# Reading a nanobody interface on holo-[acyl-carrier-protein] synthase

The starting design is a 116-residue nanobody that sits against helices, strands and a loop of holo-[acyl-carrier-protein] synthase from Clostridium acetobutylicum. All structures and effects on binding come from computation, and none has been tested experimentally.

Target: MIKGVGVDIIEINRVKNAIDRNYKFIEKLFSRREIAYIKAEKTKAQYIAGRFSAKEAVSKALGTGFRGFSFKNIEIHKDDLGKPIVVLNGGARAIAEGYGKYQVQLSISHDREKAIAYAVLEVF

Starting design: EVKLVESGGGLVQPGGSLRLSCAASGSSVLRGPKGWYRQTPGKQRDLVADIFVDGTIVYGDSVKGRFTISRDNTKNTVYLQMNSLKPEDTAVYYCYGFRRTFGEYWGQGTQVTVSS

Structure prediction before any mutation:
């Protein structure tokens, strides 16, 4: 059963400007593993914006927004087919597990100006 | 159910080497980042090594140049070659992996003790 959906859109330049002003913006919003990948690959603002919008979309699909957990509690990775993997930790995981056995489906897209993410929380 | 099983730990003298292995049980293929963390009593787990799906590798600062992570996706296995071991490498070593549907999984841990 679909328990929740969430969508988020963000201007890539907003993310770029935040990074340029203070790279610690990234360190406050991303897990240590996510930051390690970002730094190792020197990823572009577009990529980071997609991850940021994905975390927002997932938080909305949980039905609470960022209440009782932070952006770091929602990790976004990719599998070998390029499909998003969502990992919930801490308070975000507690909320999802409170609904039962779950999975989060995620899609991320972008153009030159904007990134968008769409999340679906399924409960079984 | 997916379980990760570490092997290859043990007691070794300073300067020695060990090779850890981590295999996924069951029929499921790990499809995301994989790696190793370690923990000493009373401390949080520390990064040892991450290997990402595109081959990007990140090492913890204290193990760079001494440890090498590798993987065999056909065997659903990740390896850690540990050379030039020091007493401060003594810890329980945990592997982790990801499944697309259920997120992050951790093994039970394997003890590595470096002592003369």
């Amino acid at each position: 059963m679909i328990k929740g959906v969430g969508v988020d859109i963000i201007e890539i330049n907003r993310v770029k400007n935040a990074i340029d002003r203070n790279y610690k913006f990234i360190e406050k919003l991303f897990s240590r593993r996510e930051i390690a990948y970002i730094k190792a690959e020197k990823t572009k603002a577009q990529y980071i914006a997609g991850r940021f919008s994905a975390k927002e979309a997932v938080s909305k699909a949980l039905g609470t927004g960022f209440r009782g957990f932070s952006f770091k509690n929602i990790e976004i990775h990719k599998d070998d087919l390029g499909k998003p993997i969502v990992v919930l930790n801490g308070g975000a995981r507690a909320i999802a597990e409170g609904y039962g056995k779950y999975q989060v489906q995620l899609s991320i897209s972008h153009d030159r100006e904007k990134a968008i993410a769409y999340a679906v929380l399924e409960v079984f | 159910e997916v379980k990760l099983v570490e092997s290859g730990g043990g007691l070794v003298q300073p300067g020695g080497s060990l090779r850890l292995s981590c295999a996924a049980s069951g029929s499921s293929v790990l499809r995301g980042p994989k790696g190793w963390y370690r923990q000493t009593p009373g401390k949080q787990r520390d990064l040892v090594a991450d290997i990402f799906v595109d081959g990007t590798i990140v090492y913890g600062d204290s193990v760079k140049g001494r440890f090498t992570i590798s993987r065999d996706n056909t065997k659903n296995t990740v390896y850690l070659q540990m050379n030039s071991l020091k007493p401060e490498d003594t810890a329980v070593y945990y592997c982790y992996g990801f499944r697309r549907t259920f997120g992050e999984y951790w093994g039970q841990g394997t003890q590595v003790t470096v002592s003369s």

Numbering runs sequentially along each chain, without an antibody scheme. In CDR1, R31 reaches the target's loop residue D80, and P33 rests against target H77. In CDR2, F52, D54 and T56 gather around the target's helical Y37, while V53 meets target D79 and D80. CDR3 lies across the target's strands and forms salt bridges from R100 to target D79 and from E104 to target R33.

Each candidate mutates the working design, the best so far, and is compared with it.

## 1. Positions 56, 98 and 99

Q: What follows from T to I at position 56, F to I at 98 and R to D at 99?

A: Predicted affinity rises sharply, and this becomes the working design. I56 still contacts target Y37 and E41, without threonine's hydrogen bond. I98 retains the ring's contacts with target R33, H77, I85 and V87, while position 99 still only grazes target I85. Binder D54 gains a salt bridge to target K78. No single mutation can be credited.

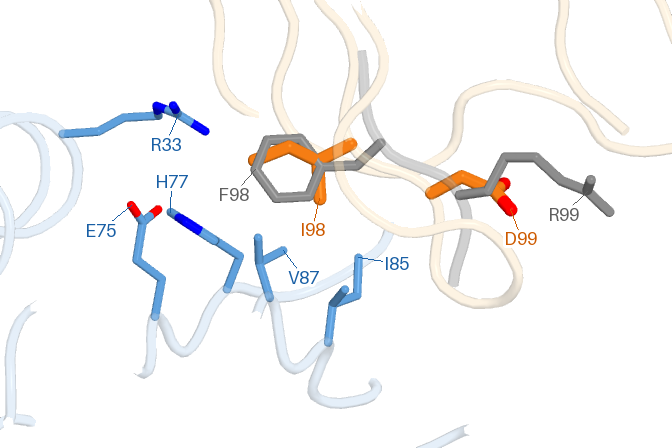
F to I at 98 and R to D at 99 near target R33, H77, I85 and V87, with old side chains gray, new ones orange and target residues blue. The close-ups each come from a single predicted structure, whose polar contacts are dashed; the text counts only contacts that most of the models share.

## 2. Positions 31, 32 and 104

Q: How do R to N at position 31, G to E at 32 and E to D at 104 fare?

A: Predicted affinity falls steeply, and no reliable binding arrangement emerges. Asparagine cannot reproduce R31's salt bridge to target D80, glutamate adds bulk and charge near target D79, and the shorter aspartate may struggle to reach target R33. Any of these could contribute.

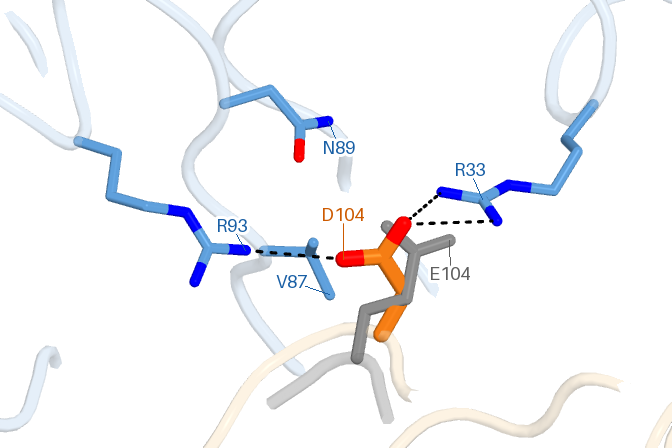
E to D at 104 with target R33, V87, N89 and R93.

## 3. Position 52

Q: What does F to V at position 52 do?

A: It is expected to reduce affinity greatly. The phenylalanine lies against target R33 and Y37, and with valine the model finds no convincing placement. Losing that broad ring surface is a plausible cause.

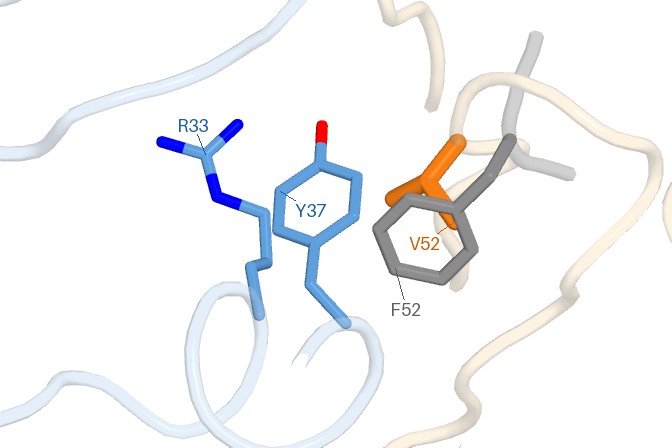
F to V at 52 with target R33 and Y37.

## 4. Positions 31 and 33

Q: What happens with R to D at position 31 and P to S at 33?

A: The modelled interface deteriorates badly, leaving the binding arrangement uncertain. Aspartate may repel target D80, which arginine attracts, and serine replaces the rigid ring that rests against target H77.

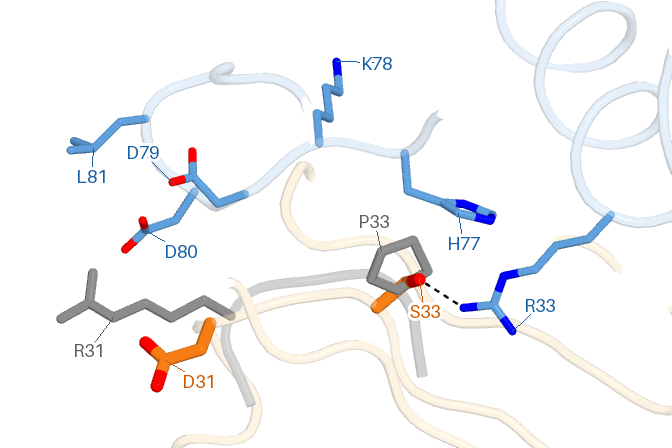
R to D at 31 and P to S at 33 near target H77, D79 and D80.

## 5. Position 56

Q: How does I to L at position 56 compare?

A: Predicted affinity falls. Leucine keeps target Y37 but trades E41 for A40, and binder I98 loses target R33. This helix surface may prefer a side chain that branches near the backbone, as isoleucine and threonine do.

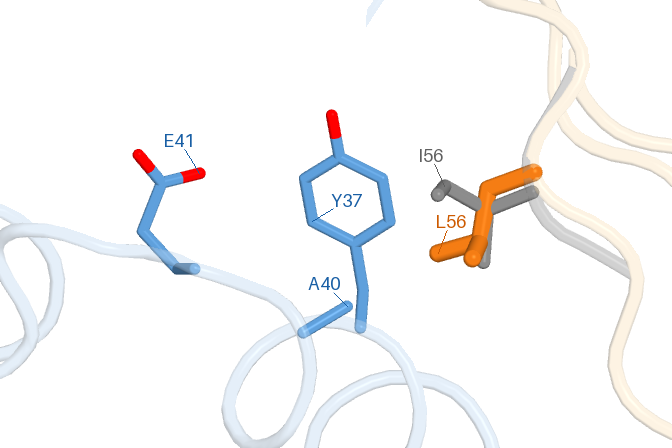
I to L at 56 with target Y37, A40 and E41.

## 6. Positions 56 and 102

Q: What comes of I to T at position 56 with F to G at 102?

A: The modelled interface improves, and both mutations carry forward. T56 restores the hydrogen bond to target E41. F102 has no steady contact, whereas glycine brushes target I85, V86 and V87, perhaps letting CDR3 settle differently. Binder R100 gains a salt bridge to target D80 and T101 regains target Q103, although I98 loses target R33 and H77, and D54 its bridge to target K78. Neither mutation is tested alone.

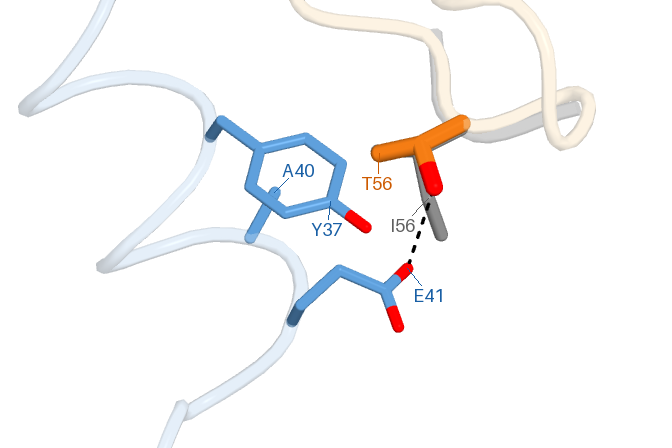
I to T at 56 with target Y37, A40 and E41.

## 7. Position 52

Q: What is the effect of F to L at position 52?

A: Predicted affinity drops far below that of the working design. Leucine touches target Y37 but misses R33, and binder D54 loses its hydrogen bond to that tyrosine. Hydrophobicity alone apparently cannot replace the ring's shape.

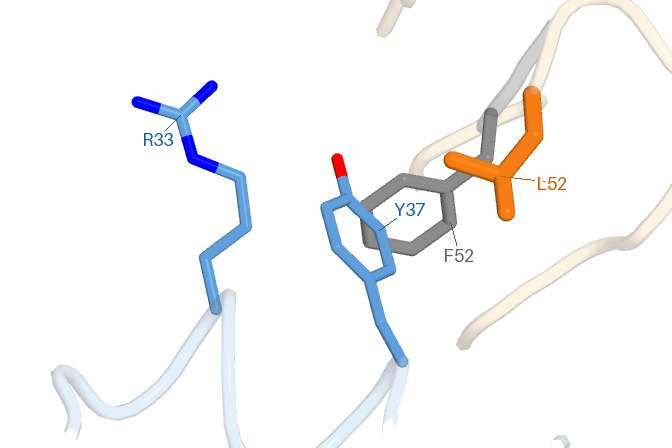
F to L at 52 with target R33 and Y37.

## 8. Positions 28 and 52

Q: How do S to I at position 28 and F to A at 52 perform?

A: The pair is expected to reduce affinity. Position 28 makes no steady contact either way. A52 keeps target Y37 but loses R33, and binder D54 again lets go of the tyrosine. A new salt bridge from binder D50 to target R33 may partly compensate.

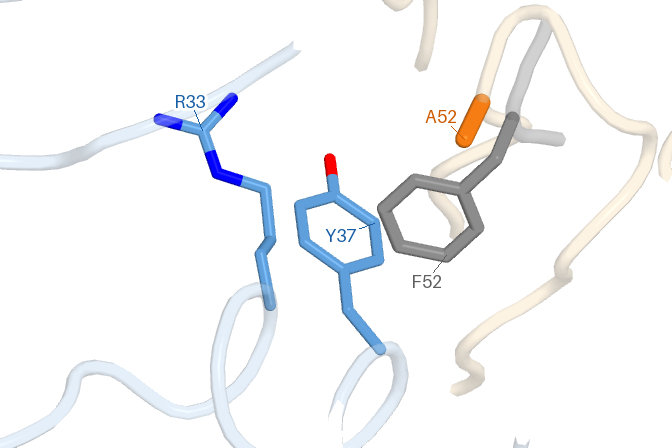
F to A at 52 with target R33 and Y37.

## 9. Positions 31 and 58

Q: What results from R to M at position 31 and V to M at 58?

A: The modelled interface deteriorates markedly. M31 still touches target D80, but the salt bridge and backbone hydrogen bond disappear. M58 meets target A36 as valine does, while binder T56 loses its packing against target E41. The missing charge is the likelier cause, though it is not isolated.

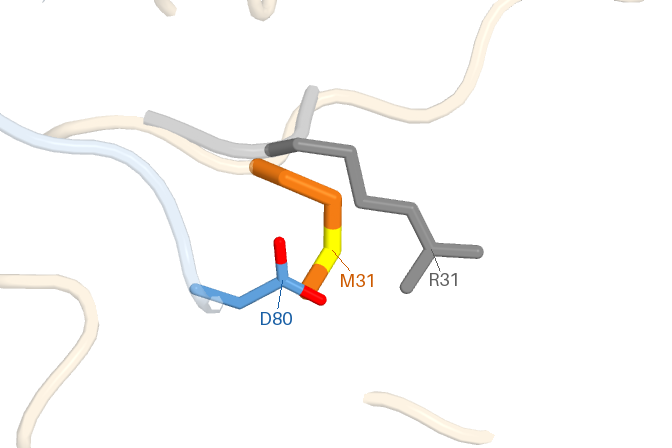
R to M at 31 with target D80.

## 10. Positions 52 and 56

Q: What about F to L at position 52 together with T to I at 56?

A: Predicted affinity falls heavily. L52 again misses target R33, and binder D54 separates from target Y37. I56 gives up target E41, hydrogen bond included, for A36. New salt bridges from binder D50 and D54 do not rescue the candidate.

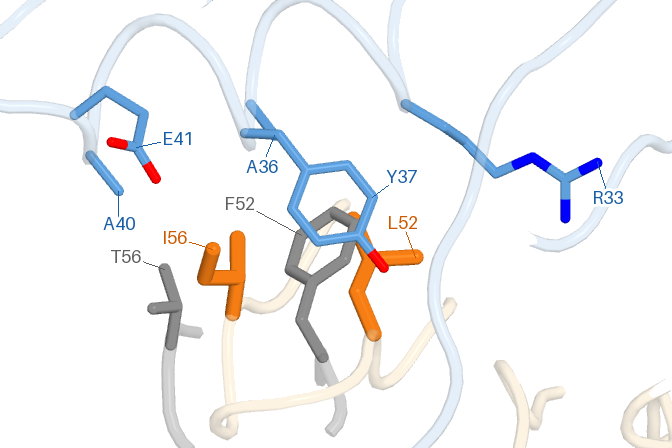
F to L at 52 and T to I at 56 near target R33, A36, Y37 and E41.

## 11. Position 53

Q: What does V to A at position 53 bring?

A: It is expected to enhance affinity and enters the working design. Valine touches target K78, D79 and D80, while alanine touches only D79. Binder D54 now lies against target K78 and forms a salt bridge with it. Trimming hydrophobic bulk beside this charged stretch may make room for that pairing.

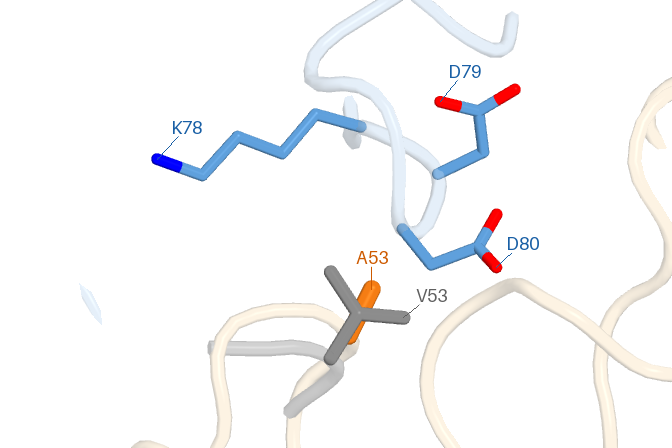
V to A at 53 with target K78, D79 and D80.

## 12. Positions 32 and 33

Q: How does the design respond to G to S at position 32 and P to N at 33?

A: Predicted affinity falls. S32 hydrogen-bonds to the backbone of target K78, which glycine only skims, and N33 replaces proline's packing against target H77 with a hydrogen bond. These contacts do not explain the loss; glycine and proline may favor a useful loop shape.

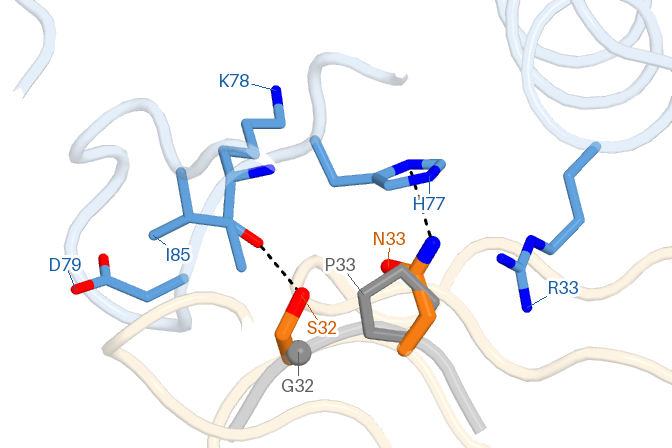
G to S at 32 and P to N at 33 near target H77, K78 and D79.

## 13. Positions 33 and 52

Q: Where do P to N at position 33 and F to S at 52 lead?

A: Predicted affinity is essentially unchanged, and the working design stays. N33 keeps contact with target H77. S52 loses target R33 but touches target Y37 and forms a backbone hydrogen bond with it, as binder D54 lets go. In the framework, the binder's own Y37 meets target R33, and D46 and L47 reach target R32. These new contacts may offset the missing ring.

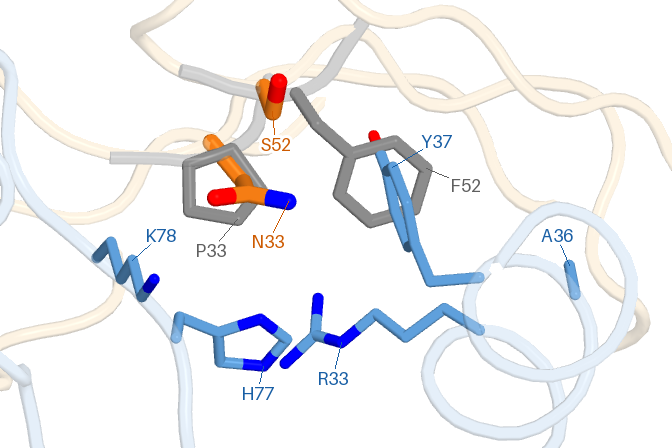
P to N at 33 and F to S at 52 near target R33, Y37 and H77.

## 14. Positions 28, 32 and 52

Q: What follows S to I at position 28, G to S at 32 and F to S at 52?

A: The modelled interface deteriorates severely. Neither I28 nor S32 makes steady contact. S52 again bonds to target Y37, but binder R31 loses its backbone hydrogen bond to target D80 and P33 leaves target H77. Since the previous candidate tolerates S52, a disturbed CDR1 may be responsible.

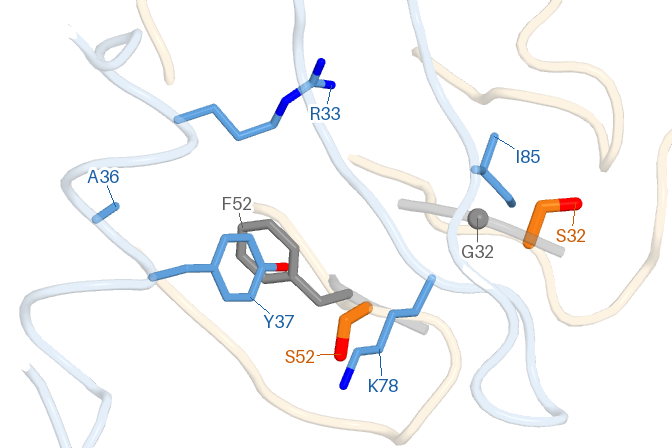
G to S at 32 and F to S at 52 near target R33, Y37 and K78.

## 15. Positions 54, 100 and 101

Q: How do D to E at position 54, R to L at 100 and T to L at 101 fare?

A: They are expected to reduce affinity substantially. E54 keeps the hydrogen bond to target Y37 but loses K78. L100 touches target D79 yet, being uncharged, forfeits the bridges to D79 and D80. L101 retains target Q103. Binder R31 also loses its backbone bond to target D80, so the damage probably has several sources.

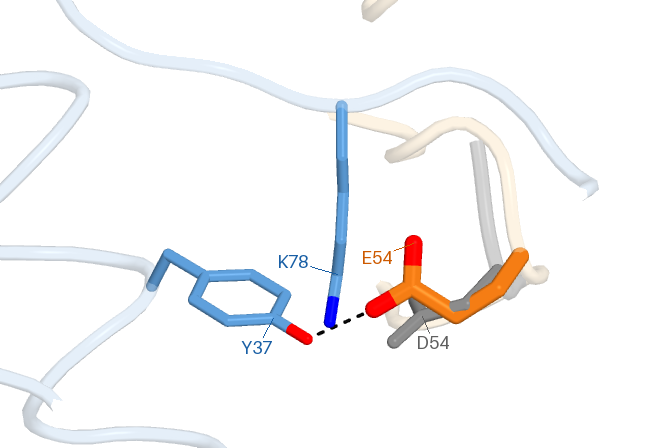
D to E at 54 with target Y37 and K78.

## 16. Positions 100 and 102

Q: What happens with R to Y at position 100 and G to D at 102?

A: Predicted affinity falls sharply. Y100 hydrogen-bonds to target K83 and Q105 and lies against I85, abandoning the salt bridges to target D79 and D80. D102 lacks glycine's light strand contacts, and binder T101 loses target Q103. The new bonds apparently cannot offset these losses.

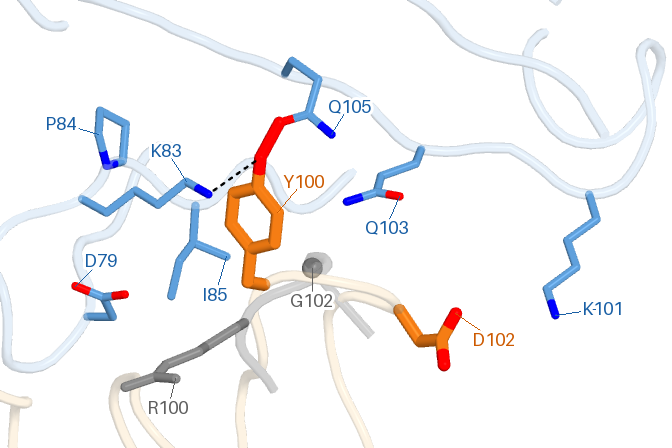
R to Y at 100 and G to D at 102 near target D79, K83, I85, Q103 and Q105.

## What this target wants

The best design is candidate 11, which carries A53, I98, D99 and G102. Its modelled interface is confident, and its predicted affinity is far above that of the start.

Final design: EVKLVESGGGLVQPGGSLRLSCAASGSSVLRGPKGWYRQTPGKQRDLVADIFADGTIVYGDSVKGRFTISRDNTKNTVYLQMNSLKPEDTAVYYCYGIDRTGGEYWGQGTQVTVSS

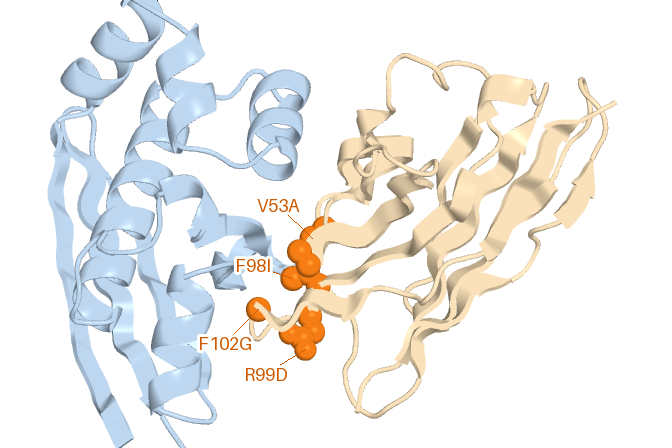
The final complex, with the target pale blue, the binder pale orange and side chains that differ from the start as orange spheres.

The predictions favor arginines at binder positions 31 and 100, facing the target's acidic D79 and D80. Against the helix, they favor F52 across target R33 and Y37, with T56 hydrogen-bonding to target E41. A small A53 accompanies D54's pairing with target K78. I98, D99 and G102 belong to improved candidates, though their individual contributions are unresolved, and E104 retains its bridge to target R33.

The predictions argue against removing either arginine, replacing G32, or placing leucine at 56 or an aliphatic residue at 52. Serine at 52 breaks even only alongside N33, with new framework contacts. An added hydrogen bond does not ensure higher predicted affinity, so each mutation is best judged together with what its neighbors gain and lose.